User: A glycine sits partway along the helix that lines the binding site of this target, a DUF1491 domain-containing protein from Alphaproteobacteria.

The target sequence is: MTEERLPTHLWVGAKIRYCDQQAISAMVRHKGERQSGAVILKLDLLDGRCKVLTQARDLDGNLGWMAAFRDGIVSNAEGEEYLARSIKRDPDVWIVEIEHRDGWHPFEGKEI

The starting minibinder, 83 residues long, is: NDQQIKNDIRLAHTFLIYMDEEVDEEDEEAFAEIRRFLQKYQNHPNAEIRALVAIGFAIHAIMYRVYQYARRHFGFRHHRRRR

Modelled complex:
Amino acid sequence: MTEERLPTHLWVGAKIRYCDQQAISAMVRHKGERQSGAVILKLDLLDGRCKVLTQARDLDGNLGWMAAFRDGIVSNAEGEEYLARSIKRDPDVWIVEIEHRDGWHPFEGKEI
Amino acid sequence: NDQQIKNDIRLAHTFLIYMDEEVDEEDEEAFAEIRRFLQKYQNHPNAEIRALVAIGFAIHAIMYRVYQYARRHFGFRHHRRRR
Repeated sequence: MTEERLPTHLWVGAKIRYCDQQAISAMVRHKGERQSGAVILKLDLLDGRCKVLTQARDLDGNLGWMAAFRDGIVSNAEGEEYLARSIKRDPDVWIVEIEHRDGWHPFEGKEI
Repeated sequence: NDQQIKNDIRLAHTFLIYMDEEVDEEDEEAFAEIRRFLQKYQNHPNAEIRALVAIGFAIHAIMYRVYQYARRHFGFRHHRRRR
């Protein structure tokens, strides 16, 4: 069941296309492993700050999101440094950026 | 669980329906992957899932023909454009 998910590139692609339909800027900053790479979201707040969410699973195995920074919102510079380290640590991760003043994103799952 | 399966099938529908005007080499494999994904669930015991799969096959058939037309007339782009 957990290994029967839509491949990551299709999941991300569908979300990018959904954002485009809504006139919301979304893009793949870094392509990860096509089938099962994990996703990191950078939510650009359009004021020099961002929020970074990493893919996580709750105790029941359901998709969720964990803030990468204890304070949640950081400068874009801090966010970009974290993303660069994440890619070096695991090149298989996907980096998806969404630009929205409210930090909205189209992915399912609760913030843990 | 069944809700996740339904969500994934709907994502596949979204991917197919909003196909980019400029197609690339990865699109051929994406169509094949979606077909295999839908085939996996076509005999699922949940009737709602079977219905979503049937809709998915219908969308796939139409959009694959659109993709083949675009490929034949405009060729592949080397890299996806940023928006």

How does the binder meet this surface?

Advisor: Binder F15 lies over that glycine, target G13. The binder's first helix runs along target residues from R5 to R17, while its second meets the target's N-terminal region and the loop bearing K31, R34 and Q35. Every structure here is a computed model, and every binding outcome is predicted from those models rather than measured.

User: What does A12F do in the binder's first helix?

Advisor: It brings a large predicted loss. Binder A12 only grazes target L6, and with phenylalanine there the binder has no reliable modelled placement. The ring may be too bulky for the space, but there are no dependable new contacts to confirm that. The starting sequence remains the working design.

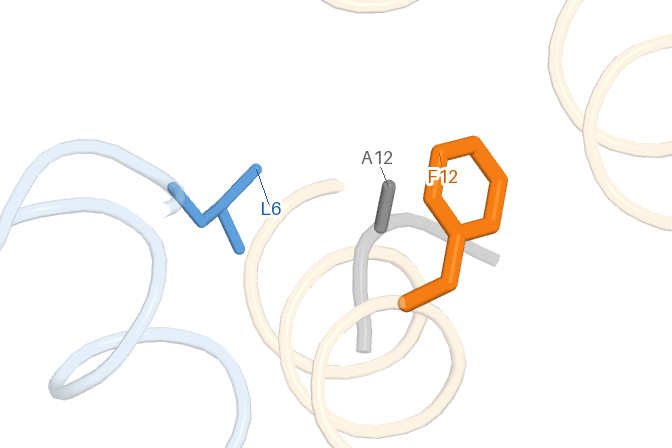
A12F is overlaid on the earlier pose near target L6, with the old side chain gray, the new one orange and the target's residues blue. These views use one predicted model apiece and draw its polar contacts as dashes; some don't hold up in repeat predictions, and the text doesn't count them.

User: What about Y18G, in the loop after that helix?

Advisor: Predicted binding is essentially unchanged. Binder Y18 rests against target R17 and Q21, whereas glycine only brushes R17. Elsewhere, binder L11 leaves target W11, binder A12 settles against target L6, and binder K40 hydrogen-bonds to the backbone of target E3. These shifts may offset one another. The tyrosine stays.

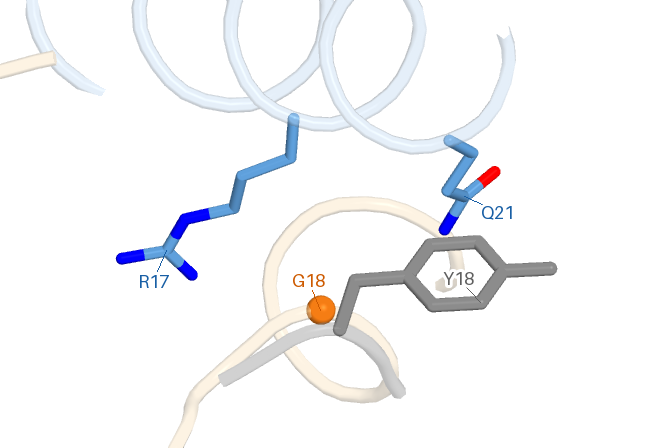
Y18G is shown beside target R17 and Q21.

User: How does E26M fare in the second helix?

Advisor: The modelled interface deteriorates sharply. Binder E26 forms a salt bridge with target K31, and neutral methionine finds no lasting partner. Binder E25 and D27 pair with target K31 and R34 respectively, but these neighboring acids apparently cannot stand in for E26, which is kept.

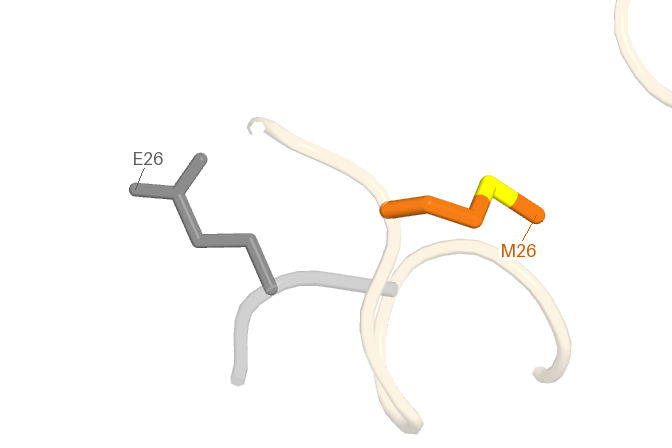
E26M is shown with the old binder overlaid on the new pose and no target residue near enough to draw.

User: And L16Y, back in the first helix?

Advisor: This mutant is predicted to bind far worse. Binder L16 has only a glancing contact with target R17, and tyrosine makes no steady contact. Binder F15 loses its packing against target G13, while binder F37 gains target R5. Disturbing the neighboring F15 could contribute, though the contacts do not fully explain so large a loss. Leucine stays.

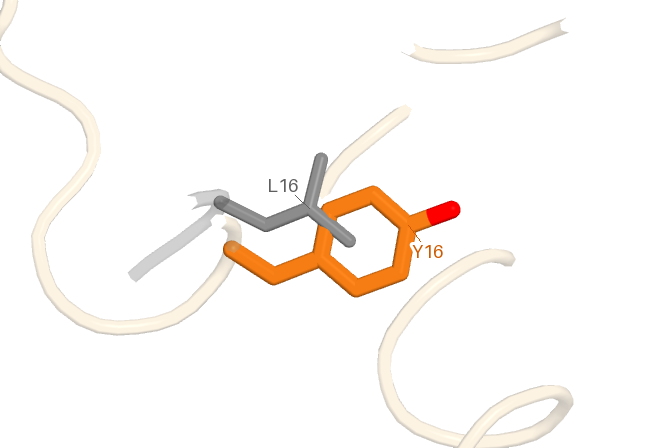
L16Y is shown with no target residue close enough to include.

User: What happens with Q4Y, near the binder's N-terminus?

Advisor: Predicted binding is improved. Glutamine lies against target R5, while tyrosine lies against target E3. Binder A12 also gains packing with target L6, and binder K40 with target E4. A side chain with more nonpolar surface may cover the target's N-terminal loop better. Q4Y enters the working design.

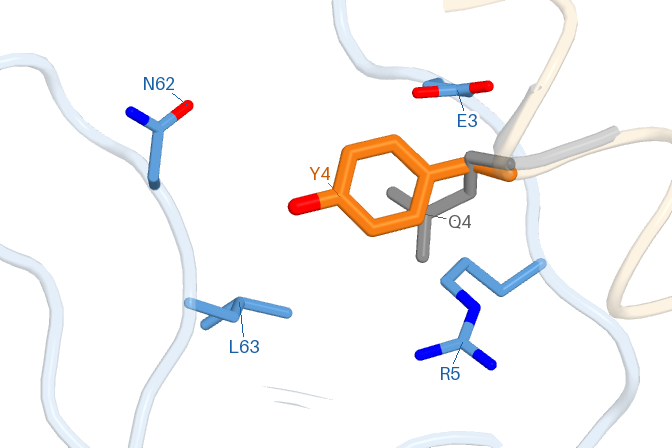
Q4Y is shown among target E3, R5, N62 and L63.

User: How does F15K compare with that design?

Advisor: It is predicted to destabilize the complex severely. Binder F15 spans target L10, G13, A14 and R17, and its backbone hydrogen-bonds to R17. Lysine retains only L10, and binder Y18 loses target Q21. Since glycine has no side chain, target G13 probably leaves a shallow hollow that suits a flat ring better than a flexible, charged chain. The mutation is dropped.

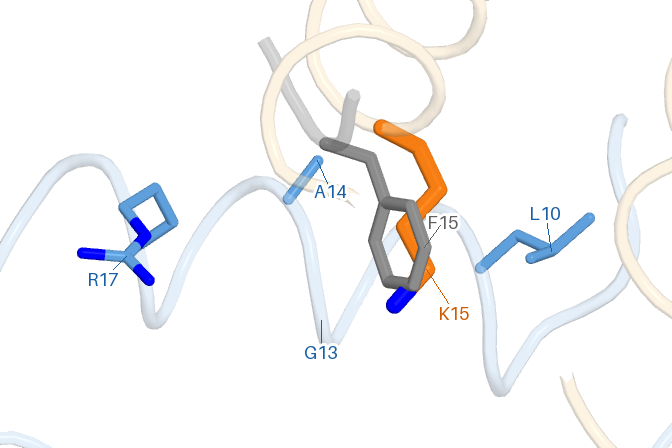
F15K is shown against target L10, G13, A14 and R17.

User: What does K40Y do in the second helix?

Advisor: The modelled interface improves. Binder K40 packs against target E4 and forms a salt bridge with it. Tyrosine gives up the charge pair, keeps the packing and hydrogen-bonds to the backbone of target T2. Binder F37 and Y41 also close onto target E4, suggesting that an aromatic cluster serves this loop better than the salt bridge. The working design becomes Q4Y/K40Y.

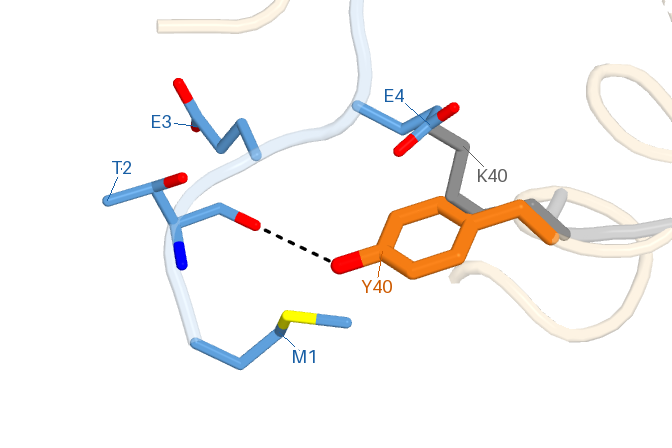
K40Y is shown alongside target M1, T2, E3 and E4.

User: What if binder position 4 changes again, with Y4M?

Advisor: Predicted binding holds about level. In the working design, binder Y4 contacts target E3 and R5 and hydrogen-bonds to E3. Methionine keeps only R5, while the backbone of binder N1 picks up a hydrogen bond to target E3. The ring therefore seems replaceable by another sizable, mostly nonpolar side chain. Y4 is retained.

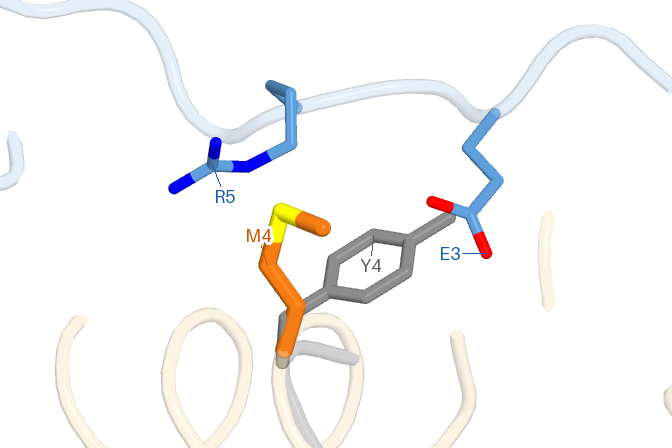
Y4M is shown next to target E3 and R5.

User: And F15Y?

Advisor: There is no appreciable predicted gain or loss. Tyrosine reproduces phenylalanine's packing across target L10, G13, A14 and R17, along with the backbone hydrogen bond to R17. The shared ring appears to do the work, with the hydroxyl merely tolerated. The working design keeps F15.

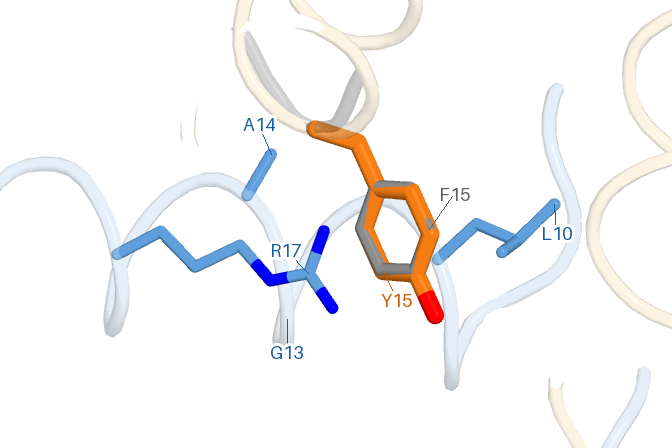
F15Y is shown with target L10, G13, A14 and R17.

User: What does Y18G do now that Q4Y/K40Y is in place?

Advisor: Here predicted binding is reduced. The packing of binder Y18 against target R17 and Q21 dwindles to faint contact, and nothing new forms elsewhere. The same mutation is neutral in the starting design, where other contacts may compensate, so its cost seems to depend on the surrounding sequence. It is not adopted.

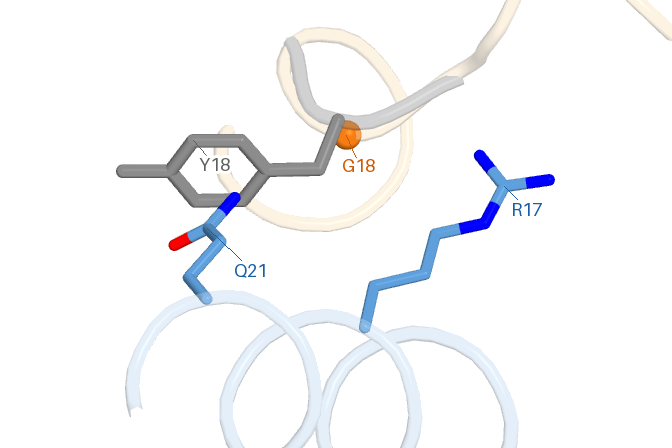
Y18G is shown near target R17 and Q21.

User: How does F15I turn out?

Advisor: The predicted loss is large. Isoleucine keeps target L10 and A14 but loses G13 and R17, including the backbone hydrogen bond. Binder T14, Y18 and E26 also lose contacts with target A14, Q21 and R34 respectively, despite some new packing elsewhere. Taken with the lysine and tyrosine mutants, this suggests that the site needs a ring's shape and reach, beyond simple hydrophobicity. Binder F15 stays.

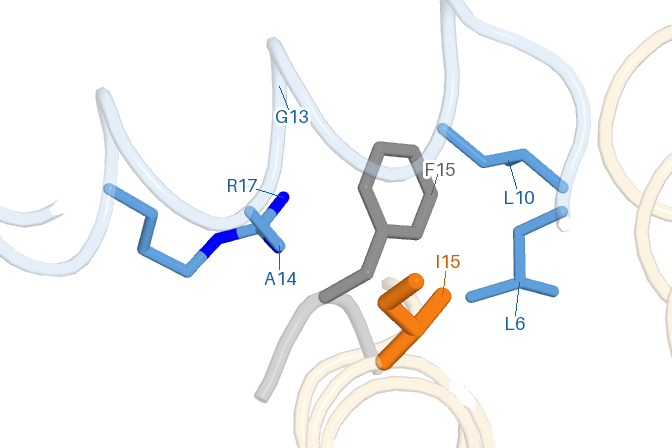
F15I is shown among target L6, L10, G13, A14 and R17.

User: What about E26W?

Advisor: It is predicted to bind much worse. In the working design, binder E26 forms salt bridges with target K31 and R34, whereas tryptophan holds no steady contact. Binder F15 also comes away from target A14 and R17. New salt bridges from binder D20 to target R17 and binder D27 to target R34 do not rescue it. Bulk seems a poor substitute for charge here, and glutamate remains.

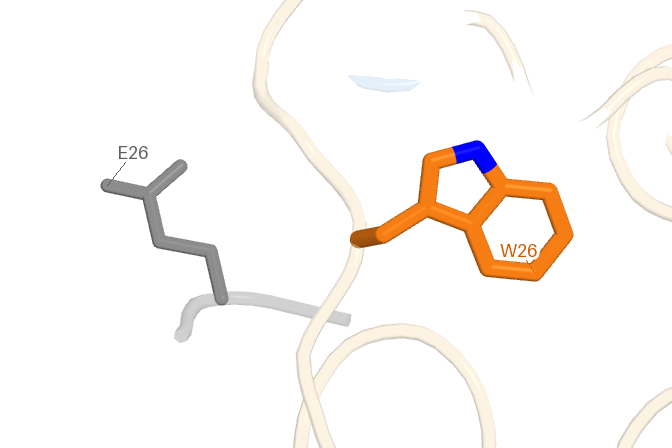
E26W is shown with the old binder superimposed on the new pose and no target residue within drawing range.

User: Further along the second helix, what does E33S do?

Advisor: Predicted binding is greatly reduced. Binder E33 hydrogen-bonds to target H9 and Q35 and forms a salt bridge with target R34, linking the target's helix and loop. Serine only skims target L10, and binder Y4 and A12 lose packing with target E3 and L6. Short and uncharged, serine presumably cannot sustain that network. Binder E33 is kept.

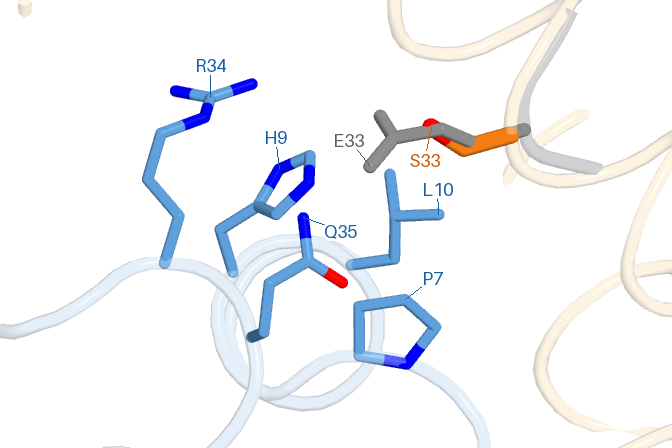
E33S is shown with target P7, H9, L10, R34 and Q35.

User: How does Y40F compare?

Advisor: The modelled interface is about as good as before. Removing the hydroxyl removes the hydrogen bond to the backbone of target T2, but phenylalanine lies along target T2, E3 and E4. This suggests that the benefit of K40Y comes mainly from ring packing. Tyrosine remains in the working design.

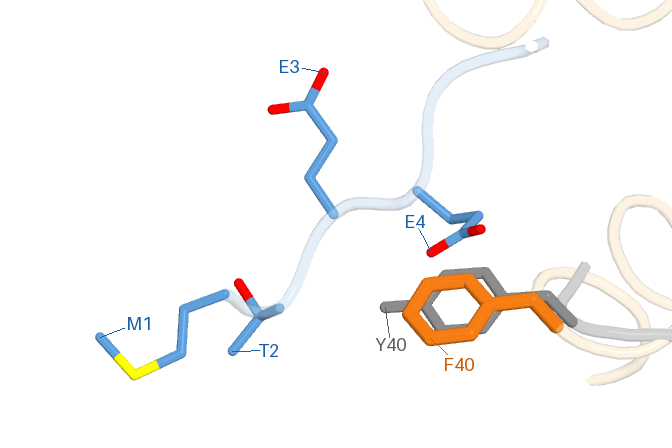
Y40F is shown beside target M1, T2, E3 and E4.

User: And E26R?

Advisor: The mutation is predicted to destabilize the complex strongly. The salt bridges to target K31 and R34 give way to a positive charge close to K31, and binder F15 loses its backbone hydrogen bond to target R17. Repulsion may contribute, but neutral methionine and tryptophan also fare badly, so the missing negative charge is the likelier common cause. Binder E26 stays.

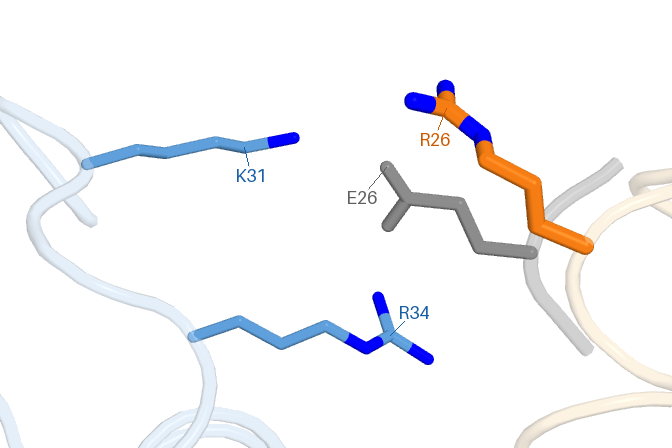
E26R is shown near target K31 and R34.

User: What happens with D8W in the first helix?

Advisor: The modelled interface deteriorates badly. Binder D8 forms a salt bridge with target R5, packs against target L6 and hydrogen-bonds to its backbone. Tryptophan instead lies against target L6, P7 and L10, and the binder shifts, taking its L11 off target A14 and K15. The small acid probably fixes the helix's position in a way that nonpolar packing cannot. The mutation is set aside.

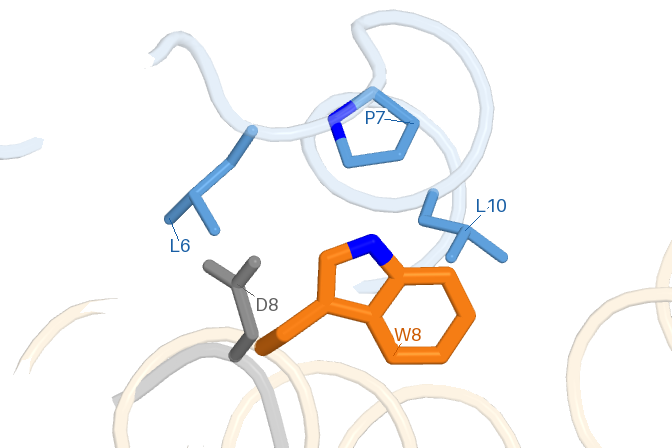
D8W is shown with target L6, P7 and L10, with the old binder overlaid on the new pose.

User: What does L11S do, one turn along?

Advisor: It yields a predicted gain. Binder L11 rests against target A14 and K15, while serine hydrogen-bonds to K15. Binder N1 gains a hydrogen bond to target N62, binder N7 meets target E108, and binder T14 meets target Y18, although binder A12 leaves target L6. The smaller, polar side chain may let the helix seat more favorably. L11S joins the working design.

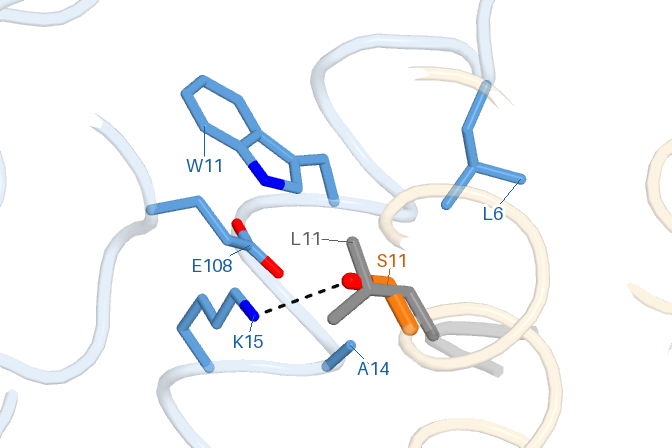
L11S is shown among target L6, W11, A14, K15 and E108.

User: Which design ranks best overall?

Advisor: Q4Y/L11S/K40Y does. It is predicted to bind far better than the start, and its interface is modelled with confidence.

Its sequence is: NDQYIKNDIRSAHTFLIYMDEEVDEEDEEAFAEIRRFLQYYQNHPNAEIRALVAIGFAIHAIMYRVYQYARRHFGFRHHRRRR

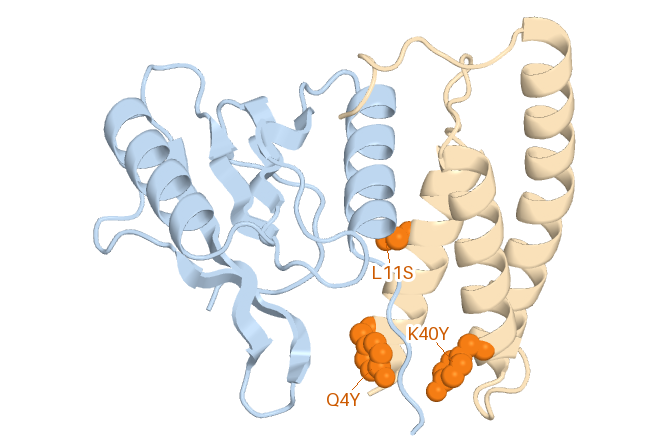
The whole final complex shows the target in pale blue and the binder in pale orange, with the Q4Y/L11S/K40Y side chains as orange spheres.

User: So what does this target want from a binder?

Advisor: The predictions favor an aromatic ring, phenylalanine or tyrosine, at binder position 15, covering target G13 between L10, A14 and R17. They also favor well-placed acids: binder D8 at target R5 and the L6 backbone, binder E26 by the target's basic K31 and R34, and binder E33 among target H9, R34 and Q35. In the final model, binder E26 pairs with target R34 alone.

Along the target's N-terminal loop, the models prefer tyrosine or phenylalanine at binder position 40 and tyrosine or methionine at position 4. Facing target K15, they prefer serine to leucine at binder position 11. Binder Y18 is worth keeping, since glycine there is at best neutral.

The predictions argue against lysine or isoleucine at binder position 15, against the bulky mutations A12F and L16Y at the edge of the interface, and against giving up the negative charge at binder positions 8, 26 and 33.